The target is molybdopterin oxidoreductase from Bacillota: MVQMTCPVCKNRCLLTVEQNGSDILVQGNKCARGELHAREELEGKSKIVTYHASTCFEQVPSVEVKTTSIVPTELVFRLIRLIKKEKITRPMARGEVLLHHPLGLETDVVIDSDALEHLS

The starting binder is a nanobody, numbered sequentially along its chain: QVQLQESGGGLVQAGGSLRLSCAASERLSSILAMGWYRQAPGKEREFVATISSYGGTDYADSVKGRFTISRDNAKNTVYLQMNSLKPEDTAVYYCAALVTRGGRVEEYWGQGTQVTVSS

Folding the sequences together gives this model.
């Protein structure tokens, strides 16, 4: 849960913003512009990170991966650099953990693709 | 496509200061985060500093207290103020930007600017 003061108009509403995965709930706004501002601010502060990871499989040289929880945006550069260092050398199912708690964050990076599941 | 142009590099004596600039072709409010990496000869590119669209910052331990990243939304520019420079800071400094496209994070890089710190 994040609190912020809306700068859109003179009301200076105190907004309460919650994010559960891709769902964003904004409360305290008096107009739709305040809600839109809060959504843009939350997305700018933290997000589910979707990226790709390299594999050793010629037919599937990379696969999509994602975080299981939101990540502060100032840490996303470091996170994707860790993902880039990974090389997937075995079949992995969707949802299998590639990185557990990277950077000490309360999130995993998991496989977000079925493409590796049936490789031999 | 985000285009990034670095400037402000050069030669400076140890203990001196330098300010790097990185101009983006898009509004900074539409860019998830911008940052600086550096690469010394024969080494891998290493993280220096980032600033997010809301102003959150992060620094490599080796530069904390000496470098400050900031942004100017009106100029679409991110700055790296480098103080108390050491010869170990000598590198090509690259600006990078993270953008979300179709739900995926994509990174864009500038061409780099040389910083040389003489003893």
């Amino acid at each position: 849960m994040v609190q912020m003061t809306c700068p859109v108009c003179k009301n200076r509403c105190l907004l309460t913003v919650e994010q559960n995965g891709s769902d964003i709930l904004v409360q305290g706004n008096k107009c739709a512009r305040g809600e839109l501002h809060a959504r843009e601010e939350l997305e700018g502060k933290s997000k589910i990170v979707t990226y790709h990871a390299s594999t050793c499989f010629e037919q599937v040289p990379s696969v999509e991966v994602k975080t299981t929880s939101i990540v502060p945006t100032e840490l996303v550069f470091r996170l994707i650099r860790l993902i880039k260092k990974e090389k997937i050398t075995r079949p992995m199912a969707r949802g299998e953990v590639l990185l557990h708690h990277p950077l000490g964050l309360e999130t995993d990076v998991v496989i977000d693709s079925d493409a590796l599941e049936h490789l031999s | 496509q985000v285009q990034l142009q670095e400037s402000g590099g050069g030669l400076v004596q140890a203990g001196g200061s330098l300010r790097l600039s990185c101009a983006a072709s898009e509004r900074l409010s539409s860019i998830l985060a911008m940052g600086w990496y550096r690469q010394a000869p024969g080494k891998e590119r290493e993280f220096v500093a980032t600033i997010s669209s809301y102003g959150g910052t992060d620094y490599a331990d080796s530069v904390k207290g000496r470098f400050t990243i900031s942004r100017d939304n009106a100029k679409n520019t991110v700055y790296l103020q480098m103080n108390s420079l050491k010869p170990e800071d000598t590198a090509v400094y690259y600006c990078a930007a993270l953008v979300t496209r179709g739900g995926r994070v994509e990174e864009y890089w500038g061409q780099g600017t040389q910083v040389t710190v003489s003893s």

Binding has not been measured, and every structure and outcome here is a computed prediction.

What happens when the binder's CDR2 takes the change D58R? The mutant ranks far worse than the starting design. D58 forms a salt bridge with target R78, whereas with arginine the binder can no longer be placed reliably. The likely reason is that two positive charges now meet where opposite ones attracted. The starting sequence remains the working design.

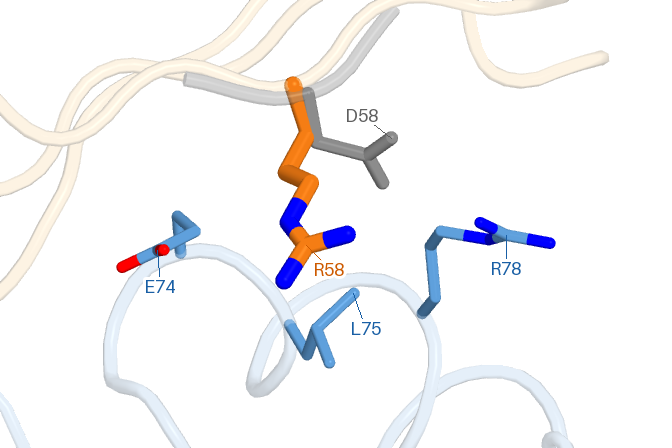
D58R, with the old side chain in gray, the new one in orange and target E74, L75 and R78 in blue. In every panel, a dashed line is a polar contact in that particular model; a bond that most other predictions lack is treated as absent in the text.

How does R104H, in CDR3, fare? It is predicted to be neutral and is not kept. The arginine lies against target T50 and forms a salt bridge with target E64. Histidine touches both, adds target Y51 and H52, and hydrogen-bonds to E64, which appears to be an even trade.

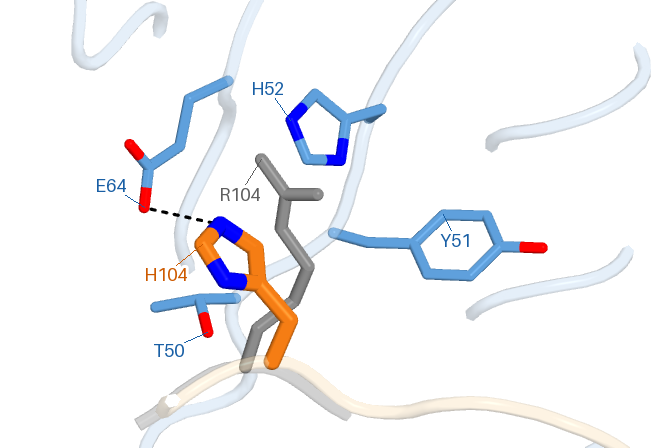
R104H beside target T50, Y51, H52 and E64.

What if CDR2 takes S52R and Y54F together? The pair ranks lower and is dropped. In the working design, S52 rests on target T73 and Y54 on target G44 and K45, but the mutant's placement is uncertain. A long, charged arginine may fit poorly in a serine's space, although the two changes cannot be judged separately.

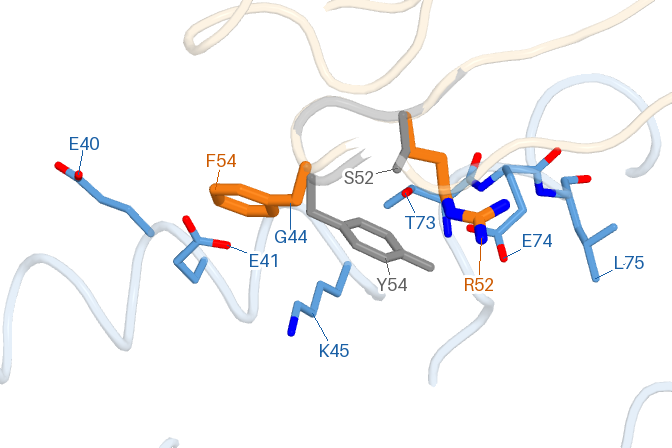
S52R and Y54F laid onto the earlier design's pose, near target G44, K45, T73 and E74.

And S52Y combined with R104L? This mutant comes out behind in the prediction, so the working design stands. No dependable arrangement replaces the serine's contact with target T73 or the arginine's with target T50 and E64. Added bulk at binder position 52, the loss of a polar partner for E64, or both could be responsible.

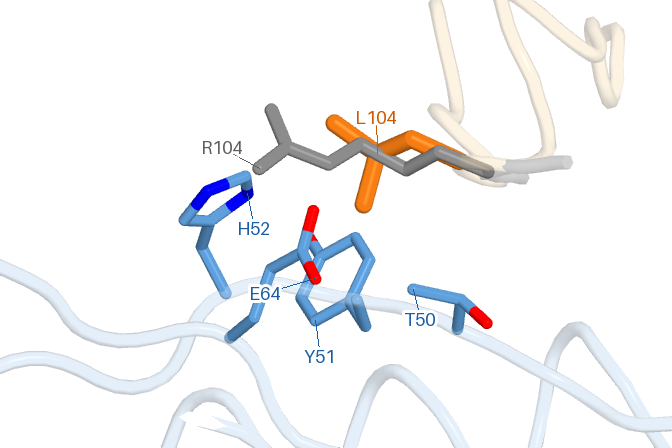
R104L with target T50, Y51, H52 and E64.

What does Y54V do on its own? It ranks better and becomes the working design. Valine keeps the tyrosine's contacts with target G44 and K45. Elsewhere, binder S52 gains a hydrogen bond to the backbone of G44 and binder L32 reaches target E43, while binder Y37 loses its hydrogen bond to the backbone of target F77. The smaller side chain may let CDR2 settle more closely against this helix.

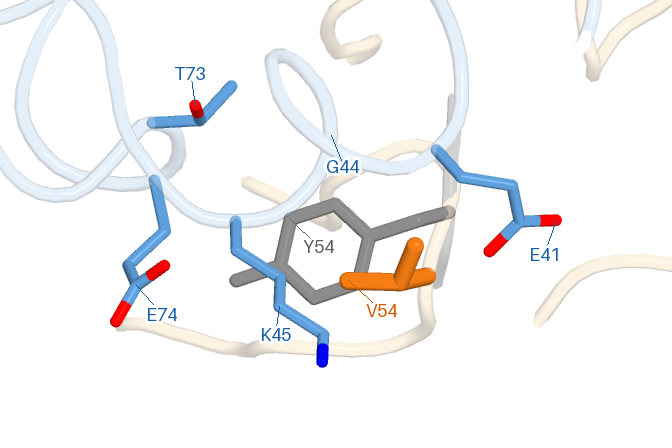
Y54V near target E41, G44, K45, T73 and E74.

Turning to CDR1, what comes of L32Y? The change is predicted to be strongly deleterious, and leucine stays. L32 sits against target E43 and K47, and with tyrosine the model finds no convincing complex. Perhaps a rigid ring cannot fit where leucine does.

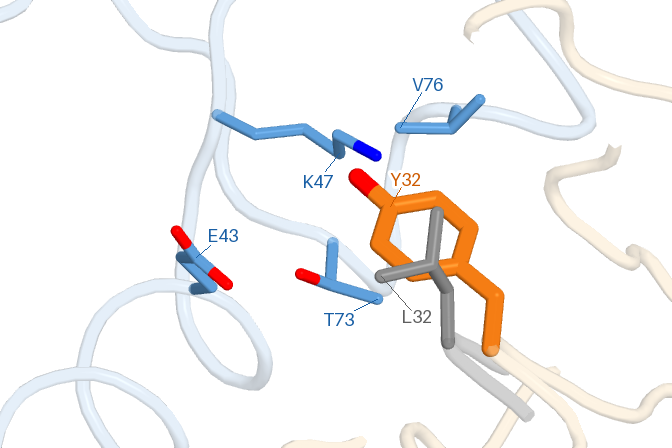
L32Y among target E43, K47, T73 and V76.

Where do A97L and G103N, both in CDR3, leave the binder? The mutant ranks worse and is set aside. Before and after, binder residue 97 only grazes target F77, and residue 103 only grazes target T50. The differences lie elsewhere: binder S52 meets target E74 but loses its hydrogen bond to target G44, while binder L32 and R104 part from target E43 and Y51, respectively. This suggests an indirect effect through the loop's shape, from either change or both.

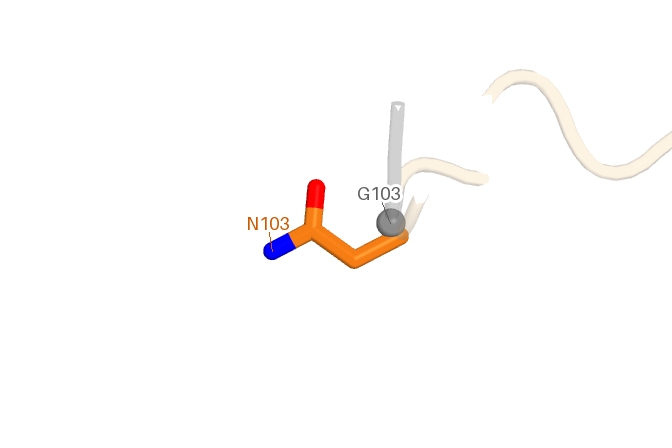
G103N, with no target residue near enough to be drawn.

What about T50K in the binder's CDR2? It ranks far lower and is discarded. The threonine lies against target E74, so a lysine might seem to offer a salt bridge, yet no trustworthy pose emerges. Room for the side chain may matter more here than complementary charge.

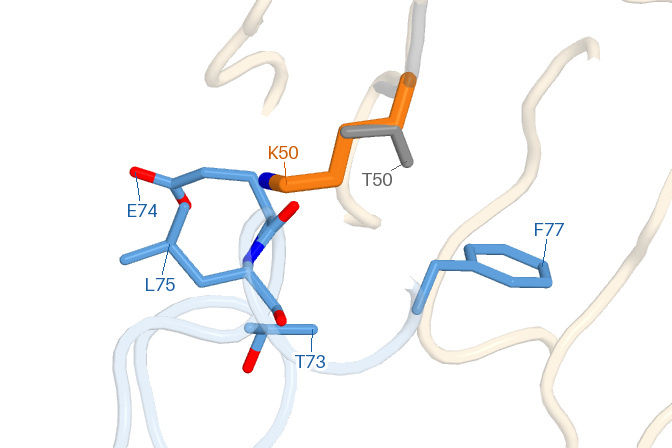
Binder T50K laid onto the earlier design's pose, with target T73, E74, L75 and F77.

Back in CDR1, how does L32N compare? It comes out behind in the prediction, so L32 is retained. Leucine leans on target E43 and K47, whereas asparagine merely brushes target E43, G44 and T73. CDR3 gains some contacts and loses others, and binder S52 gives up its hydrogen bond to G44. Together with L32Y, this suggests that a medium-sized aliphatic side chain suits the position.

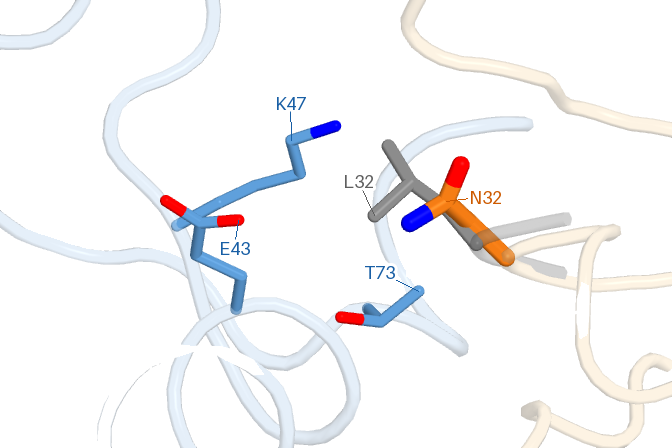
L32N beside target E43, K47 and T73.

One residue along, what is the effect of A33Y? The mutant ranks far worse and is not pursued. Binder A33 touches target F77 in the starting complex, and tyrosine leaves the docking unresolved. There is probably too little space for a large ring so near that helix.

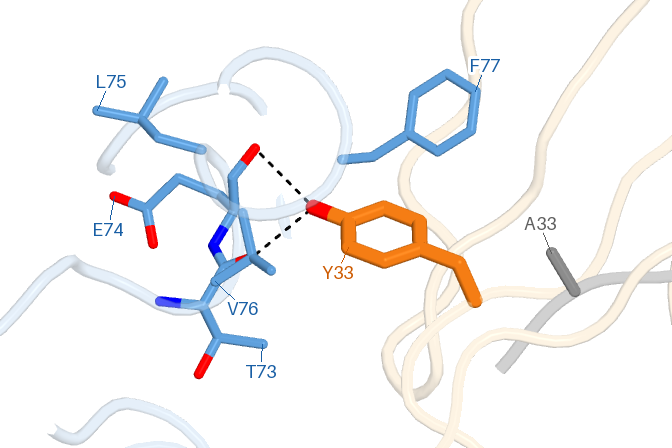
A33Y alongside target residues T73 through F77.

Suppose the binder takes T50H: what follows? It is predicted to be deleterious, and threonine stays. Histidine contacts target F77 instead of target E74, and the pose shifts. Binder F47 moves from target R78 to target F77 and R81, and binder D58 gains a salt bridge with R81. As with lysine, a larger residue seems hard to accommodate in the existing arrangement.

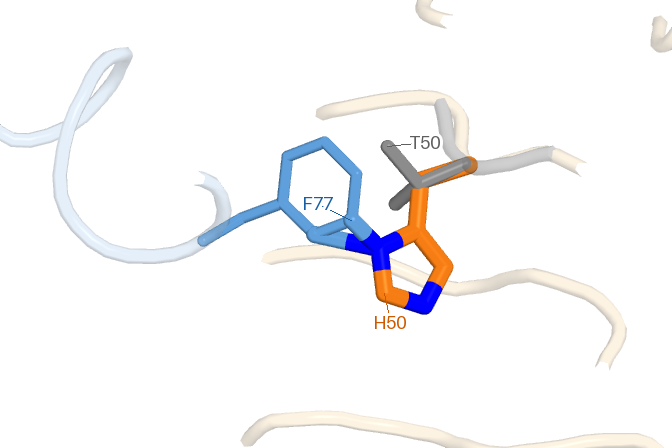
Binder T50H and target F77, with the old binder laid onto the new pose.

How do S52K and A97F behave as a pair? They come out far behind in the prediction, and neither is kept. Binder S52 touches target T73 and hydrogen-bonds to the backbone of target G44, while binder A97 hardly reaches target F77. The mutant has no reliable placement to inspect, so crowding at either site is only a possibility.

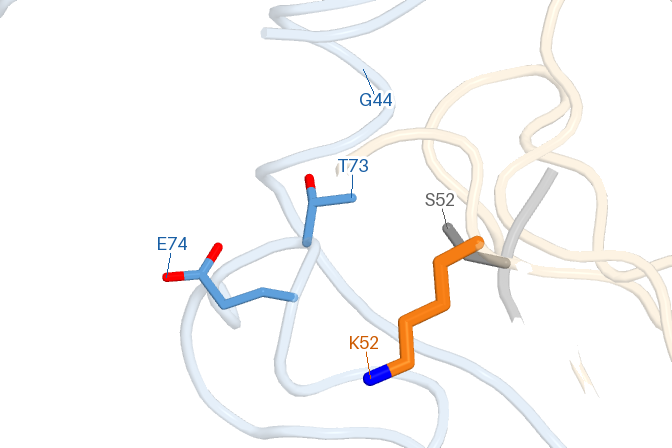
S52K with target G44, T73 and E74.

What does A97N do alone? It ranks lower, leaving the working design as it is. Asparagine, like alanine, scarcely meets target F77, but binder L32 loses touch with target E43 and binder R104 with target Y51. The changed residue's own contacts do not explain the result.

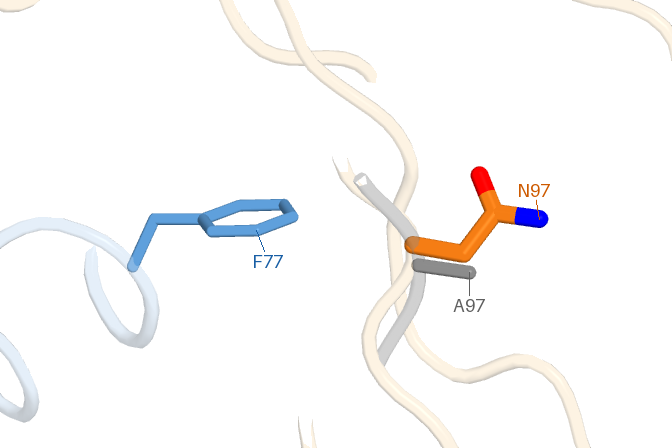
A97N next to target F77.

Further along CDR3, what happens with V105Y? The change is predicted to be beneficial and joins Y54V in the working design. Valine touches target K47 and makes a backbone hydrogen bond with target T50. Tyrosine instead lies against target V49, Y51, V76 and I80, a largely hydrophobic patch that its ring plausibly covers better. Binder T50 also gains a hydrogen bond to the backbone of target E74, though binder L32 and Y37 lose contacts.

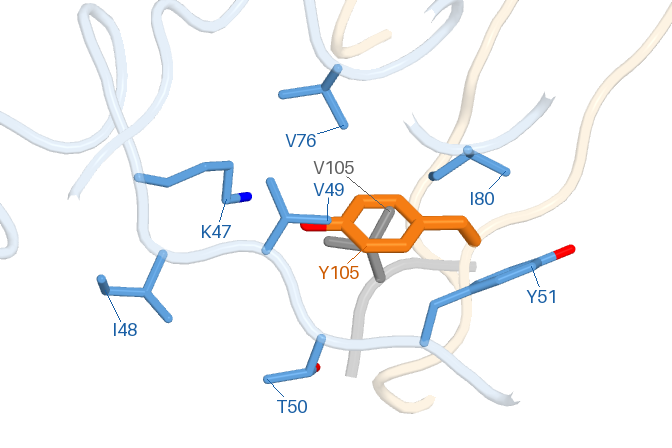
V105Y among target K47, V49, T50, Y51, V76 and I80.

In the same loop, how does L98F turn out? It ranks far worse, and leucine is retained. Both side chains contact target V76, F77 and I80. Elsewhere, binder S52 gains a hydrogen bond to target T73, and binder T50 loses its packing against target E74. These differences hardly account for so large a drop, though a flat ring may match this surface less well than a branched chain.

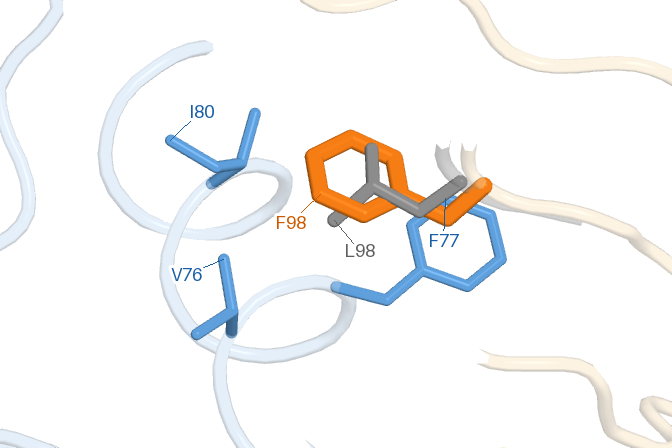
L98F against target V76, F77 and I80.

What of A33S in CDR1 together with S53Y in CDR2? The mutant ranks higher, and both changes enter the working design. Residue 33 stays at the margin, skimming target T73 as alanine and also target F77 as serine. Residue 53 goes from grazing target G44 to resting on G44 and T73, and binder Y37 regains contact with F77. The tyrosine's extra surface is a plausible contributor, but neither change is tested alone.

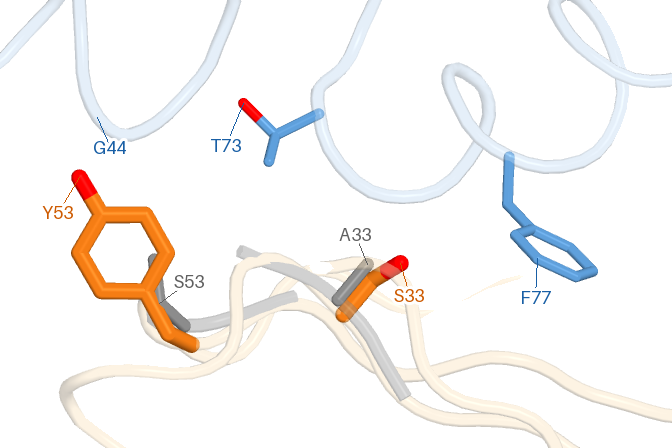
A33S and S53Y with target G44, T73 and F77.

And what does S52N do in this setting? It is predicted to be strongly deleterious, so serine stays. Asparagine keeps the serine's contacts with target T73 and E74 and adds a hydrogen bond to E74, but binder Y53 comes away from T73. The larger residue may displace its neighbor, and an added hydrogen bond need not mean a better design.

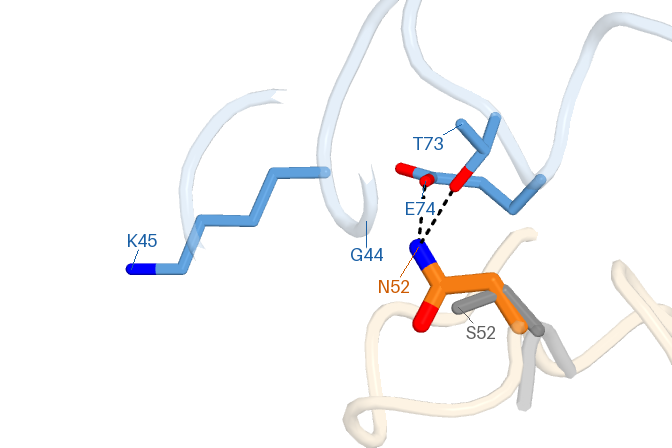
S52N near target G44, K45, T73 and E74.

The best design overall carries A33S, S53Y, Y54V and V105Y, ranks far better than the start and has a confidently predicted interface: QVQLQESGGGLVQAGGSLRLSCAASERLSSILSMGWYRQAPGKEREFVATISYVGGTDYADSVKGRFTISRDNAKNTVYLQMNSLKPEDTAVYYCAALVTRGGRYEEYWGQGTQVTVSS

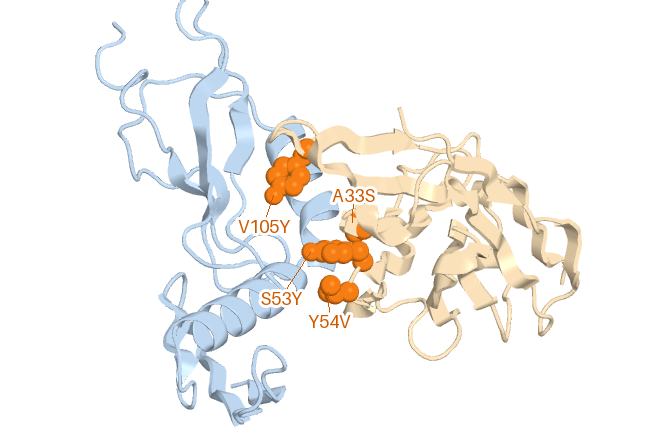
The final complex, with the target in pale blue, the binder in pale orange and the side chains that differ from the start as orange spheres.

So what does this target want from a binder? The predictions favor hydrophobic cover around target V76, F77 and I80. Binder Y37, A96, L98 and W109 gather around F77, with leucine preferred to phenylalanine at 98, and a tyrosine at binder position 105 spans target V49, Y51, V76 and I80. Acidic side chains meet the basic residues of the same helix: binder D58 pairs with target R78, and binder E107 with target R81 and K84.

Near target G44, K45, T73 and E74, the favored binder has a small threonine at 50, serine at 52, a compact valine at 54 and leucine at 32. Tyrosine at 53 and serine at 33 are supported only as a pair. In CDR3, position 104 tolerates histidine in place of arginine.

The predictions disfavor a positive charge at binder position 58, larger residues at 50 or 52, a bulky ring at 32 or 33, and asparagine at 32. Every mutant that replaces binder A97 also ranks lower, so alanine is the favored choice there even though it hardly meets the target.